Side-chain choices for a minibinder against a bacterial transcriptional repressor

This site asks a binder to cover exposed nonpolar surface while accommodating the hydroxyl groups and charges of both signs around it. The target is a transcriptional repressor from the Terrabacteria group, or possibly one domain of it.

Target sequence: MTVSTKNFRKRNAILTCLRQRTDHPSAEMIFNSLKPEIPDLSIGTVYRNLSIFRQQGVATSVATVGGVERFDGTVEPHVHFICNECGCVIDLHQMQTPEALGTEAASCVGGRVDGCQLSFTGVCKECLANQKPGSETA

Starting minibinder, 65 residues: SAYMALKRLLEEFMRPDDEPYTKEDFMEFLRRRAASMSPEEKRMVRRVRREIGSFEDIKRFFGLN

Co-folded model of the target and the binder:
């Protein structure tokens, strides 16, 4: 097995890990998940491949949580929710960015809209449930 | 020292036999670790960003080949 074959295997493992997860991992989360099965993996290799995946359009940066970038292997546009308390990043698969917003933006600029990214921030269900007894939703 | 702290981070970041790394990827790794850095270490990061143009030169600066 050549060095190029080992590097291709590491790249594929990183991409597979990213695509199989729904928790929108950071580079360190991916590294920690893969290190047991790829003992010679360095965190620099994870960073390098995530940068390549972003350049190739096969991964996106979907949030920065506490200064730490979070990644998504799903390239189709969809909406995210970011919990301010625990830092979880949740897919809102039932929501889509309205096409009308893109049309309106194009009109405002007098140009072409090639993309849109929408996310919400707040407190997730689990963190909200951990607030004081009697906490109200109003 | 700030030099030794960043050298340890560089050693954590890379493996000798892996694909070539870039300066930009290493600087991003350091930015992710900034919350745990002293003011001296942050100044060293800024110096490296300004004064050292490639990852290979960063390795030479920290005594790694």
């Amino acid at each position: 097995m050549t060095v190029s074959t080992k590097n291709f295997r590491k790249r594929n493992a990183i991409l597979t890990c990213l695509r199989q997860r729904t928790d929108h991992p950071s580079a360190e989360m991916i590294f920690n998940s893969l290190k047991p099965e790829i003992p010679d993996l360095s965190i620099g290799t994870v960073y390098r491949n995530l940068s390549i995946f972003r350049q190739q359009g096969v991964a996106t940066s979907v949030a920065t949580v506490g200064g730490v970038e979070r990644f998504d292997g799903t390239v189709e546009p969809h909406v995210h929710f970011i919990c301010n308390e625990c830092g979880c990043v949740i897919d809102l698969h039932q929501m889509q960015t309205p096409e009308a917003l893109g049309t309106e933006a194009a009109s405002c600029v007098g140009g072409r809209v090639d993309g849109c990214q929408l996310s919400f921030t707040g407190v997730c269900k689990e963190c909200l449930a951990n607030q004081k007894p009697g906490s109200e939703t109003a | 020292s700030a030099y030794m702290a960043l050298k340890r981070l560089l050693e954590e970041f890379m493996r000798p036999d892996d694909e070539p790394y870039t300066k930009e990827d290493f600087m991003e790794f350091l930015r992710r670790r900034a919350a745990s850095m002293s003011p001296e270490e942050k100044r060293m990061v800024r110096r490296v960003r300004r004064e050292i143009g490639s990852f290979e030169d960063i390795k030479r600066f920290f005594g790694l080949n």

All structures and outcomes here come from computation, not experiment. Each variant adds one mutation to the working design, the best so far, and is compared with it.

1. Binder E28 rests against target Y47, near target E69. How does E to R at position 28 affect predicted binding? It improves it, and the mutation is carried forward. R28 stays against Y47, and both it and binder D25 gain hydrogen bonds to target S51. These bonds and the relief of repulsion from E69 probably outweigh the new proximity to positive target R54.

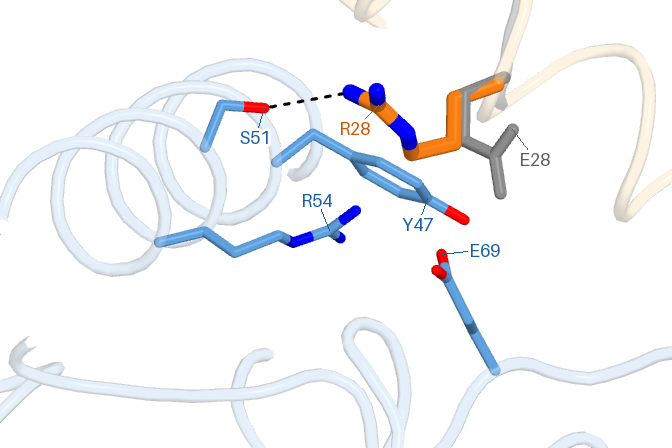
E to R at position 28, with the old side chain gray, the new one orange, and target Y47, S51, R54 and E69 blue. Here and below, any dashes link polar atoms that lie close in one sampled model; the description keeps to bonds found in a majority of the models.

2. Binder D25 touches target Y47 and R48, forming a salt bridge with R48 and a hydrogen bond with S51. After D to L at position 25, does predicted binding go down? Yes, sharply, so D25 stays. No reliable bound structure emerges. Leucine can make neither polar interaction, which may explain the loss.

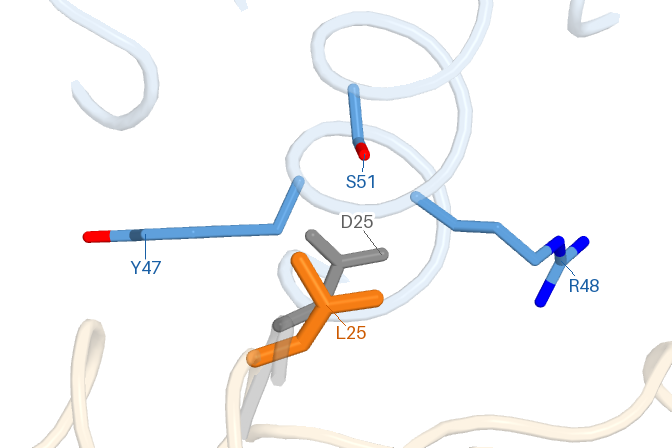
D to L at position 25, with target Y47, R48 and S51.

3. Binder F13 lies against target G44 and Y47, and its backbone hydrogen-bonds to S42 and G44. Is the variant with F to H at position 13 predicted to bind less well than the working design? Yes, far less well, and it is set aside. Its placement is uncertain, but a smaller, more polar ring plausibly covers this patch poorly.

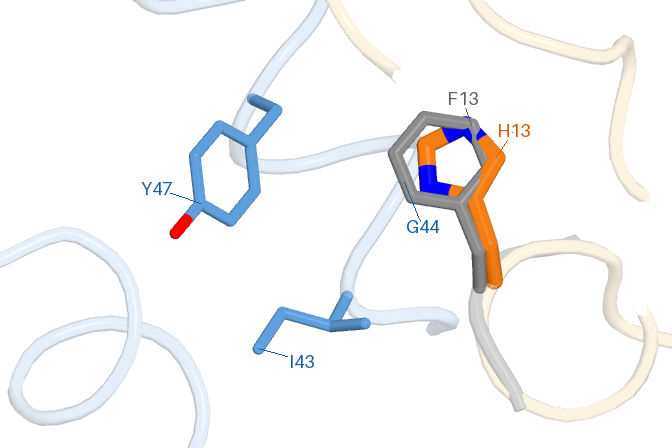
F to H at position 13, laid onto the earlier design's pose, with target I43, G44 and Y47.

4. Binder F13 therefore still covers target G44 and Y47. Does F to L at position 13 improve or worsen predicted binding? It worsens it greatly, and F13 remains. The complex cannot be modelled with confidence. Since leucine is nonpolar and histidine aromatic, the site seems to need phenylalanine's combination of size, flatness and nonpolar character.

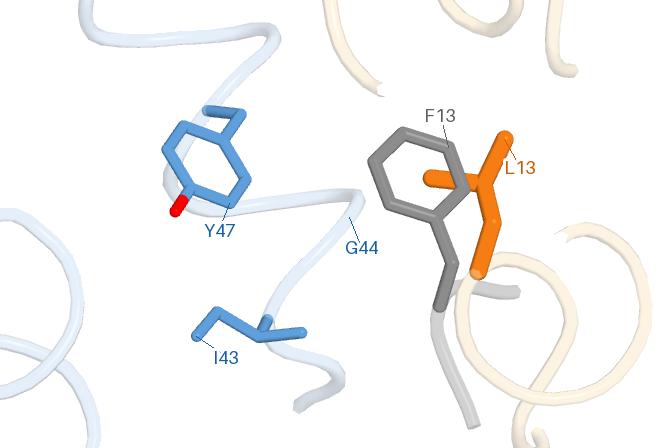
F to L at position 13, with target I43, G44 and Y47.

5. In the binder's loop, E19 touches target N7 and hydrogen-bonds to N7 and N49. Is predicted binding worse or better with E to D at position 19? Better, and D19 joins the working design. It touches and hydrogen-bonds to target T45 instead. Binder P16 meets target D40 and S42, and binder D17 pairs with target K10, while binder R15 leaves D40 and F13 loses its bond to S42. The shorter side chain may let the whole loop settle more favorably.

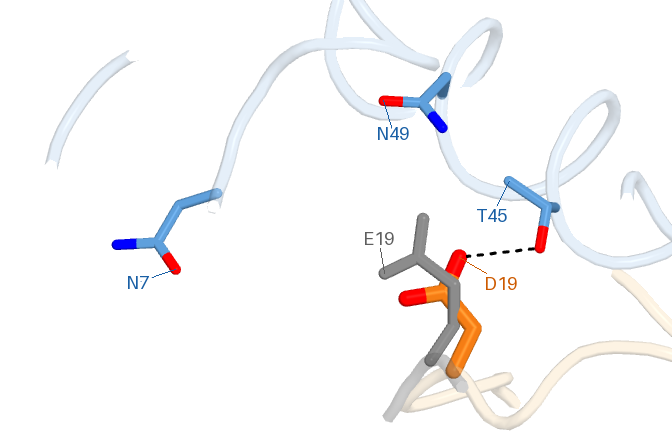
E to D at position 19, with target N7, T45 and N49.

6. Binder P16 now sits against target D40 and S42. Can P to Y at position 16 be made without an expected loss of binding? No, binding likely drops steeply, so P16 is kept. The variant has no dependable bound arrangement. Tyrosine may be too bulky here, or the loop may need proline's restraint on the backbone.

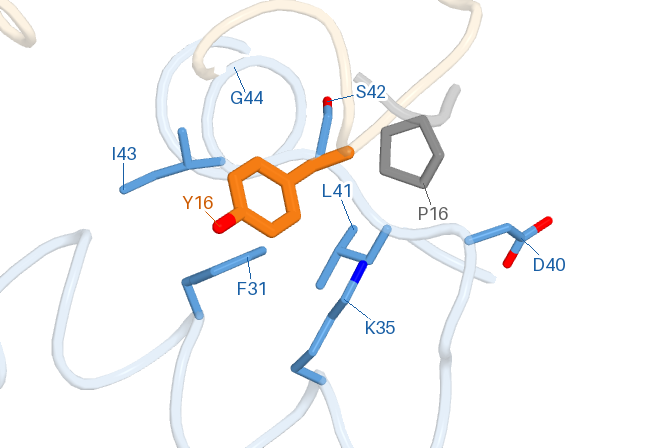
P to Y at position 16, laid onto the earlier design's pose, with target residues including K35, D40 and S42.

7. Binder R32 touches target V68 and forms a salt bridge with target E28. What is the predicted binding outcome of R to D at position 32? A large improvement, and this becomes the working design. D32 contacts target Y47 and V68 and hydrogen-bonds to Y47 and the backbone of E69. In the loop, binder R15 returns to target D40, near K35, while the P16 and D17 contacts lapse. A short carboxylate accepting hydrogen bonds apparently suits this spot better than a long, flexible cation.

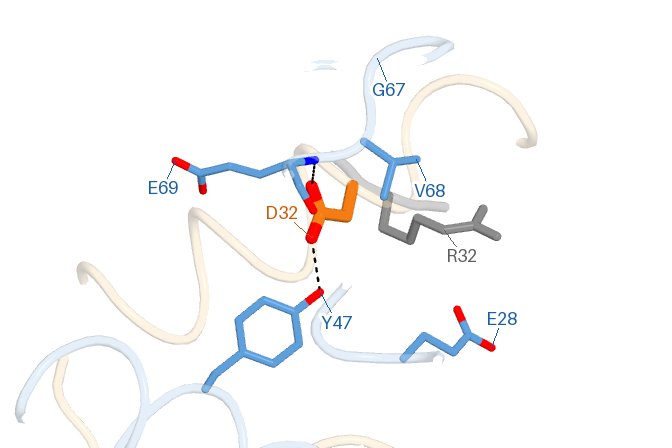
R to D at position 32, with target E28, Y47, G67, V68 and E69.

8. Binder D32 touches target V68 and bonds to Y47 and the E69 backbone. After D to L at position 32, does computed binding fall? Yes, a long way, and D32 is retained. Leucine touches target E28 and V68 but makes no hydrogen bonds, and binder D25 loses its salt bridge with target R48. This suggests that aspartate's advantage lies in its polar bonds, beyond simply removing arginine.

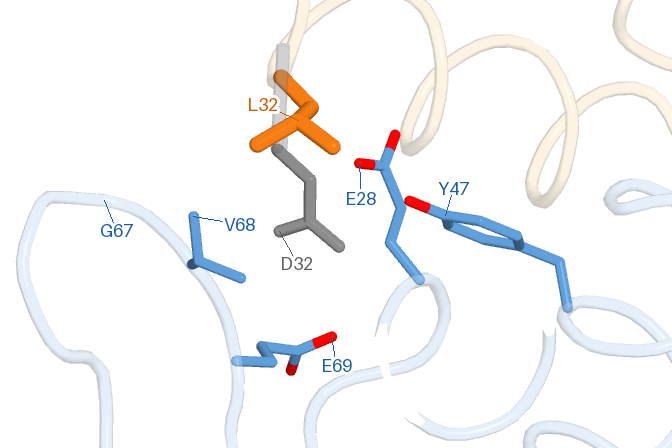
D to L at position 32, with target E28, Y47, G67, V68 and E69.

9. In the current working design, binder D19 touches and hydrogen-bonds to target N7. Is the variant with D to I at position 19 expected to bind less well? No, about as well, and D19 stays. Isoleucine contacts target N7 and R48, binder D18 pairs with target K10, and binder T22 leans on R48. Since both aspartate and isoleucine serve, the earlier gain over glutamate may reflect shorter reach more than any particular hydrogen bond.

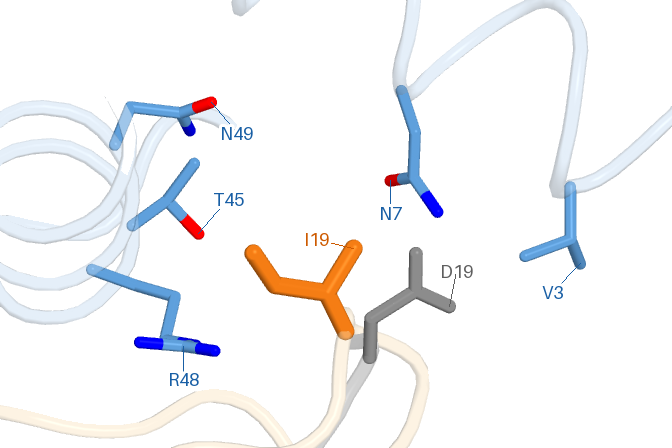
D to I at position 19, with target V3, N7, T45, R48 and N49.

10. Binder P20 only grazes target R48. Does P to D at position 20 improve or worsen modelled binding? Neither; it looks neutral and is not adopted. The D20 backbone hydrogen-bonds to R48 and binder D19 bonds to target T45, but binder R15 and D18 lose bonds to target D40 and S42, respectively. The gains and losses may cancel.

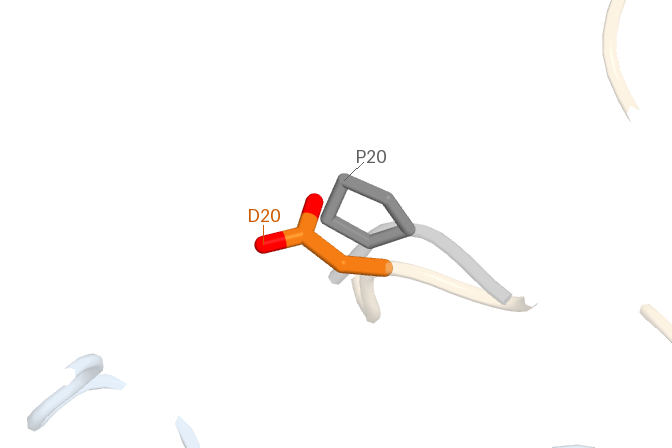
P to D at position 20, with no target residue close enough to be drawn.

11. Binder T22 hydrogen-bonds to target R48. Is predicted binding worse or better with T to S at position 22? Neither, so T22 remains. Serine makes no lasting target contact, and binder D25 loses its packing and salt bridge with R48. A new hydrogen bond from the binder's D19 backbone to R48 may compensate.

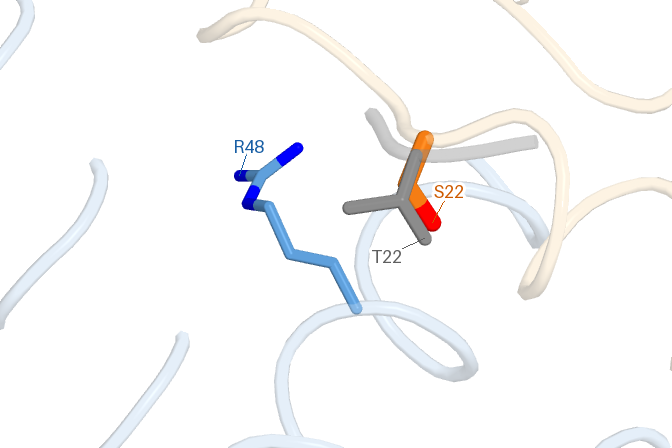
T to S at position 22, with target R48.

12. Binder F29 lies against target I43 and Y47. Can F to Y at position 29 be made without an expected loss of binding? Yes, binding should hold steady, though the working design keeps F29. Tyrosine touches the same residues, suggesting that the ring does the work and the hydroxyl is merely tolerated.

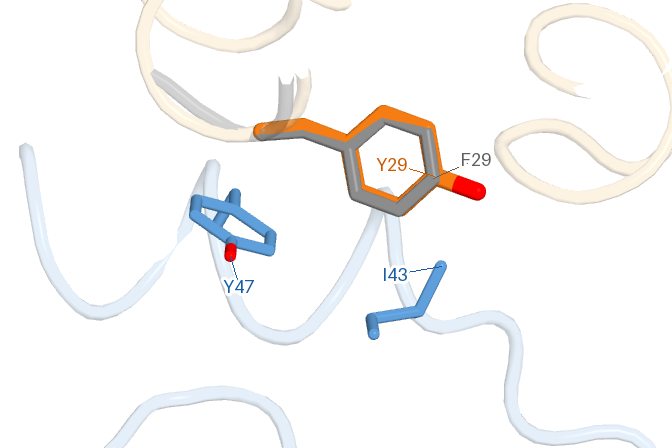
F to Y at position 29, with target I43 and Y47.

13. Binder E12 has only glancing contact with target I43. What does E to D at position 12 do to predicted binding? It leaves it about the same, and E12 stays. D12 is just as peripheral, which probably explains the tolerance. Binder D32 comes near the like charge of target E69 without evident cost.

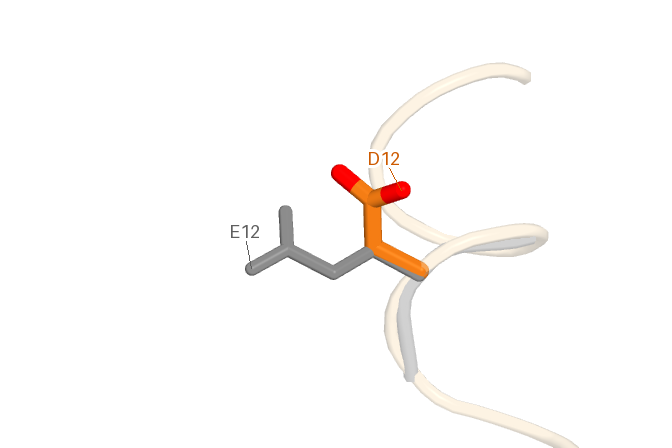
E to D at position 12, with no target residue near enough to be drawn.

14. Binder F29 still covers target I43 and Y47. After F to R at position 29, does predicted binding go down? Yes, severely, and the mutation is dropped. No trustworthy complex is obtained. With tyrosine tolerated, the likely problem is replacing an aromatic ring with a flexible, charged side chain on a largely nonpolar patch.

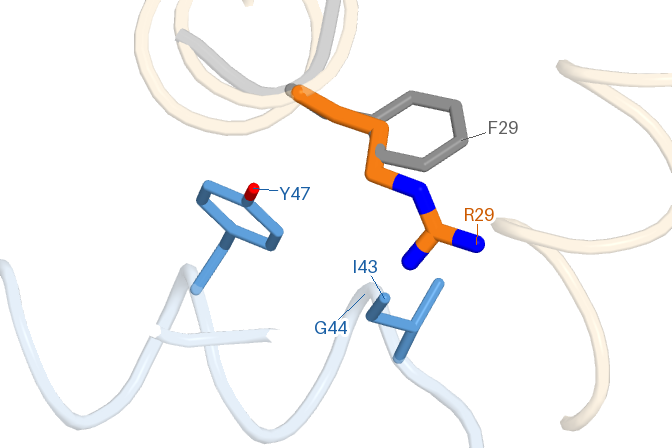
F to R at position 29, laid onto the earlier design's pose, with target I43, G44 and Y47.

15. Binder V45, in the third helix, has no persistent contact with the target. Is the variant with V to A at position 45 predicted to bind less well? No, about as well, and V45 is kept. Alanine makes no regular contact either, so this position appears to lie outside the interface.

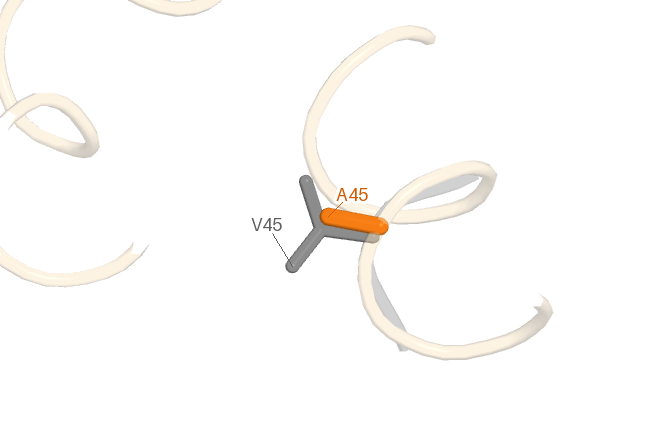
V to A at position 45, with no target residue close enough to be shown.

16. Binder R15 touches target D40 and S42, hydrogen-bonds to the D40 backbone and sits near positive K35. Does R to N at position 15 improve or worsen computed binding? Neither, so R15 stays. Asparagine keeps the backbone bond while shedding both the packing and the repulsion. Binder F13, D18 and Y21 gain polar contacts with target S42, K10 and T45, respectively, as D18 loses its bond to S42 and binder D19 its bond to N7. The exchange seems roughly even.

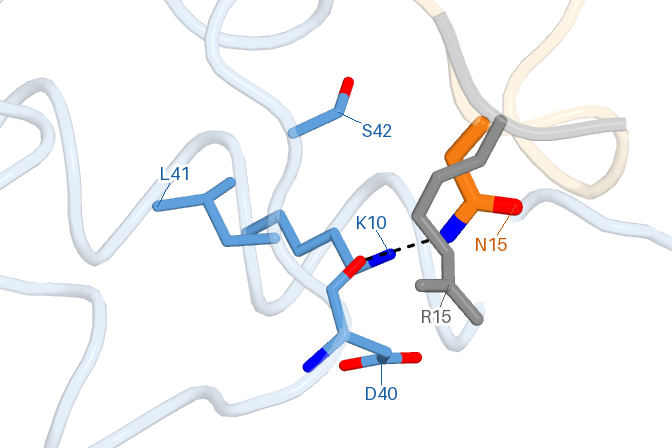
R to N at position 15, with target K10, D40, L41 and S42.

17. Binder D25 rests on target Y47, pairs with R48 and hydrogen-bonds to S51. Is predicted binding worse or better with D to N at position 25? Far worse, and D25 is retained. The variant finds no convincing placement. Asparagine is similar in size but, like leucine, uncharged, so the carboxylate probably matters. The salt bridge alone may not explain this, since variant 11 loses it without penalty.

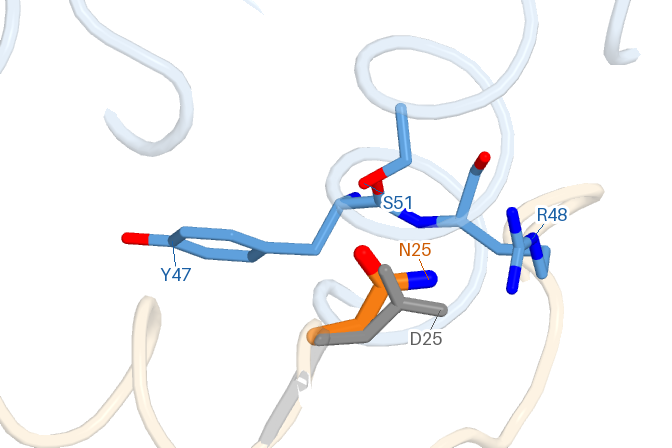
D to N at position 25, laid onto the earlier design's pose, with target Y47, R48 and S51.

18. Binder D18 hydrogen-bonds to target S42 and T45. Can D to N at position 18 be made without an expected loss of binding? Yes, binding should stay level, though the mutation is not carried forward. N18 has no stable target contact, and binder R15 withdraws from target D40 and K35. Binder P16 settles against D40 and S42 and binder D17 pairs with target K10, so an alternative set of loop contacts seems to compensate.

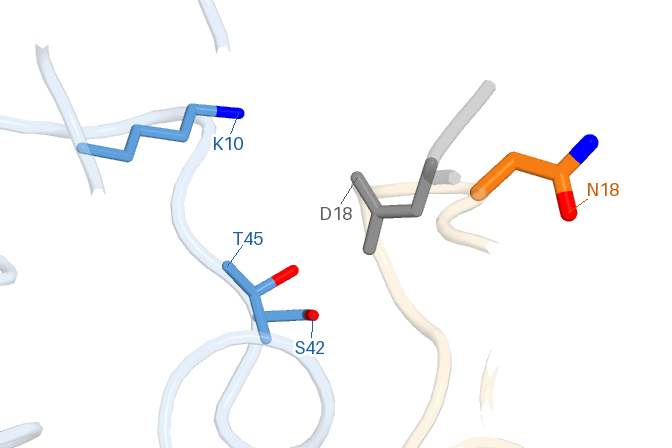
D to N at position 18, with target K10, S42 and T45.

The best design overall is variant 7, which combines E to R at position 28, E to D at position 19 and R to D at position 32. It is predicted to bind far better than the start, and its interface is modelled with confidence.

Final sequence: SAYMALKRLLEEFMRPDDDPYTKEDFMRFLRDRAASMSPEEKRMVRRVRREIGSFEDIKRFFGLN

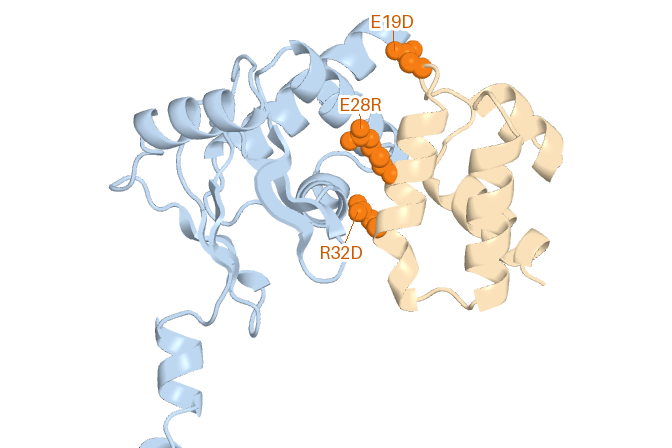
The whole final complex, with the target pale blue, the binder pale orange and the side chains that differ from the start as orange spheres.

The predictions favor a binder that surrounds target Y47 with aromatic rings and short acids. Binder position 13 prefers phenylalanine over target G44 and Y47, and position 29 takes phenylalanine or tyrosine against I43 and Y47. Aspartate is favored at position 25, facing target R48 and S51, and at position 32, bonding to Y47 and the E69 backbone. At position 28, arginine does better than glutamate.

In the binder's loop, the predictions favor keeping P16 and using aspartate or isoleucine at position 19. Positions 12, 15, 18, 20, 22 and 45 each tolerate the one substitution tried, without gain. The choices to avoid are histidine or leucine at 13, tyrosine at 16, leucine or asparagine at 25, arginine at 29, and arginine or leucine at 32.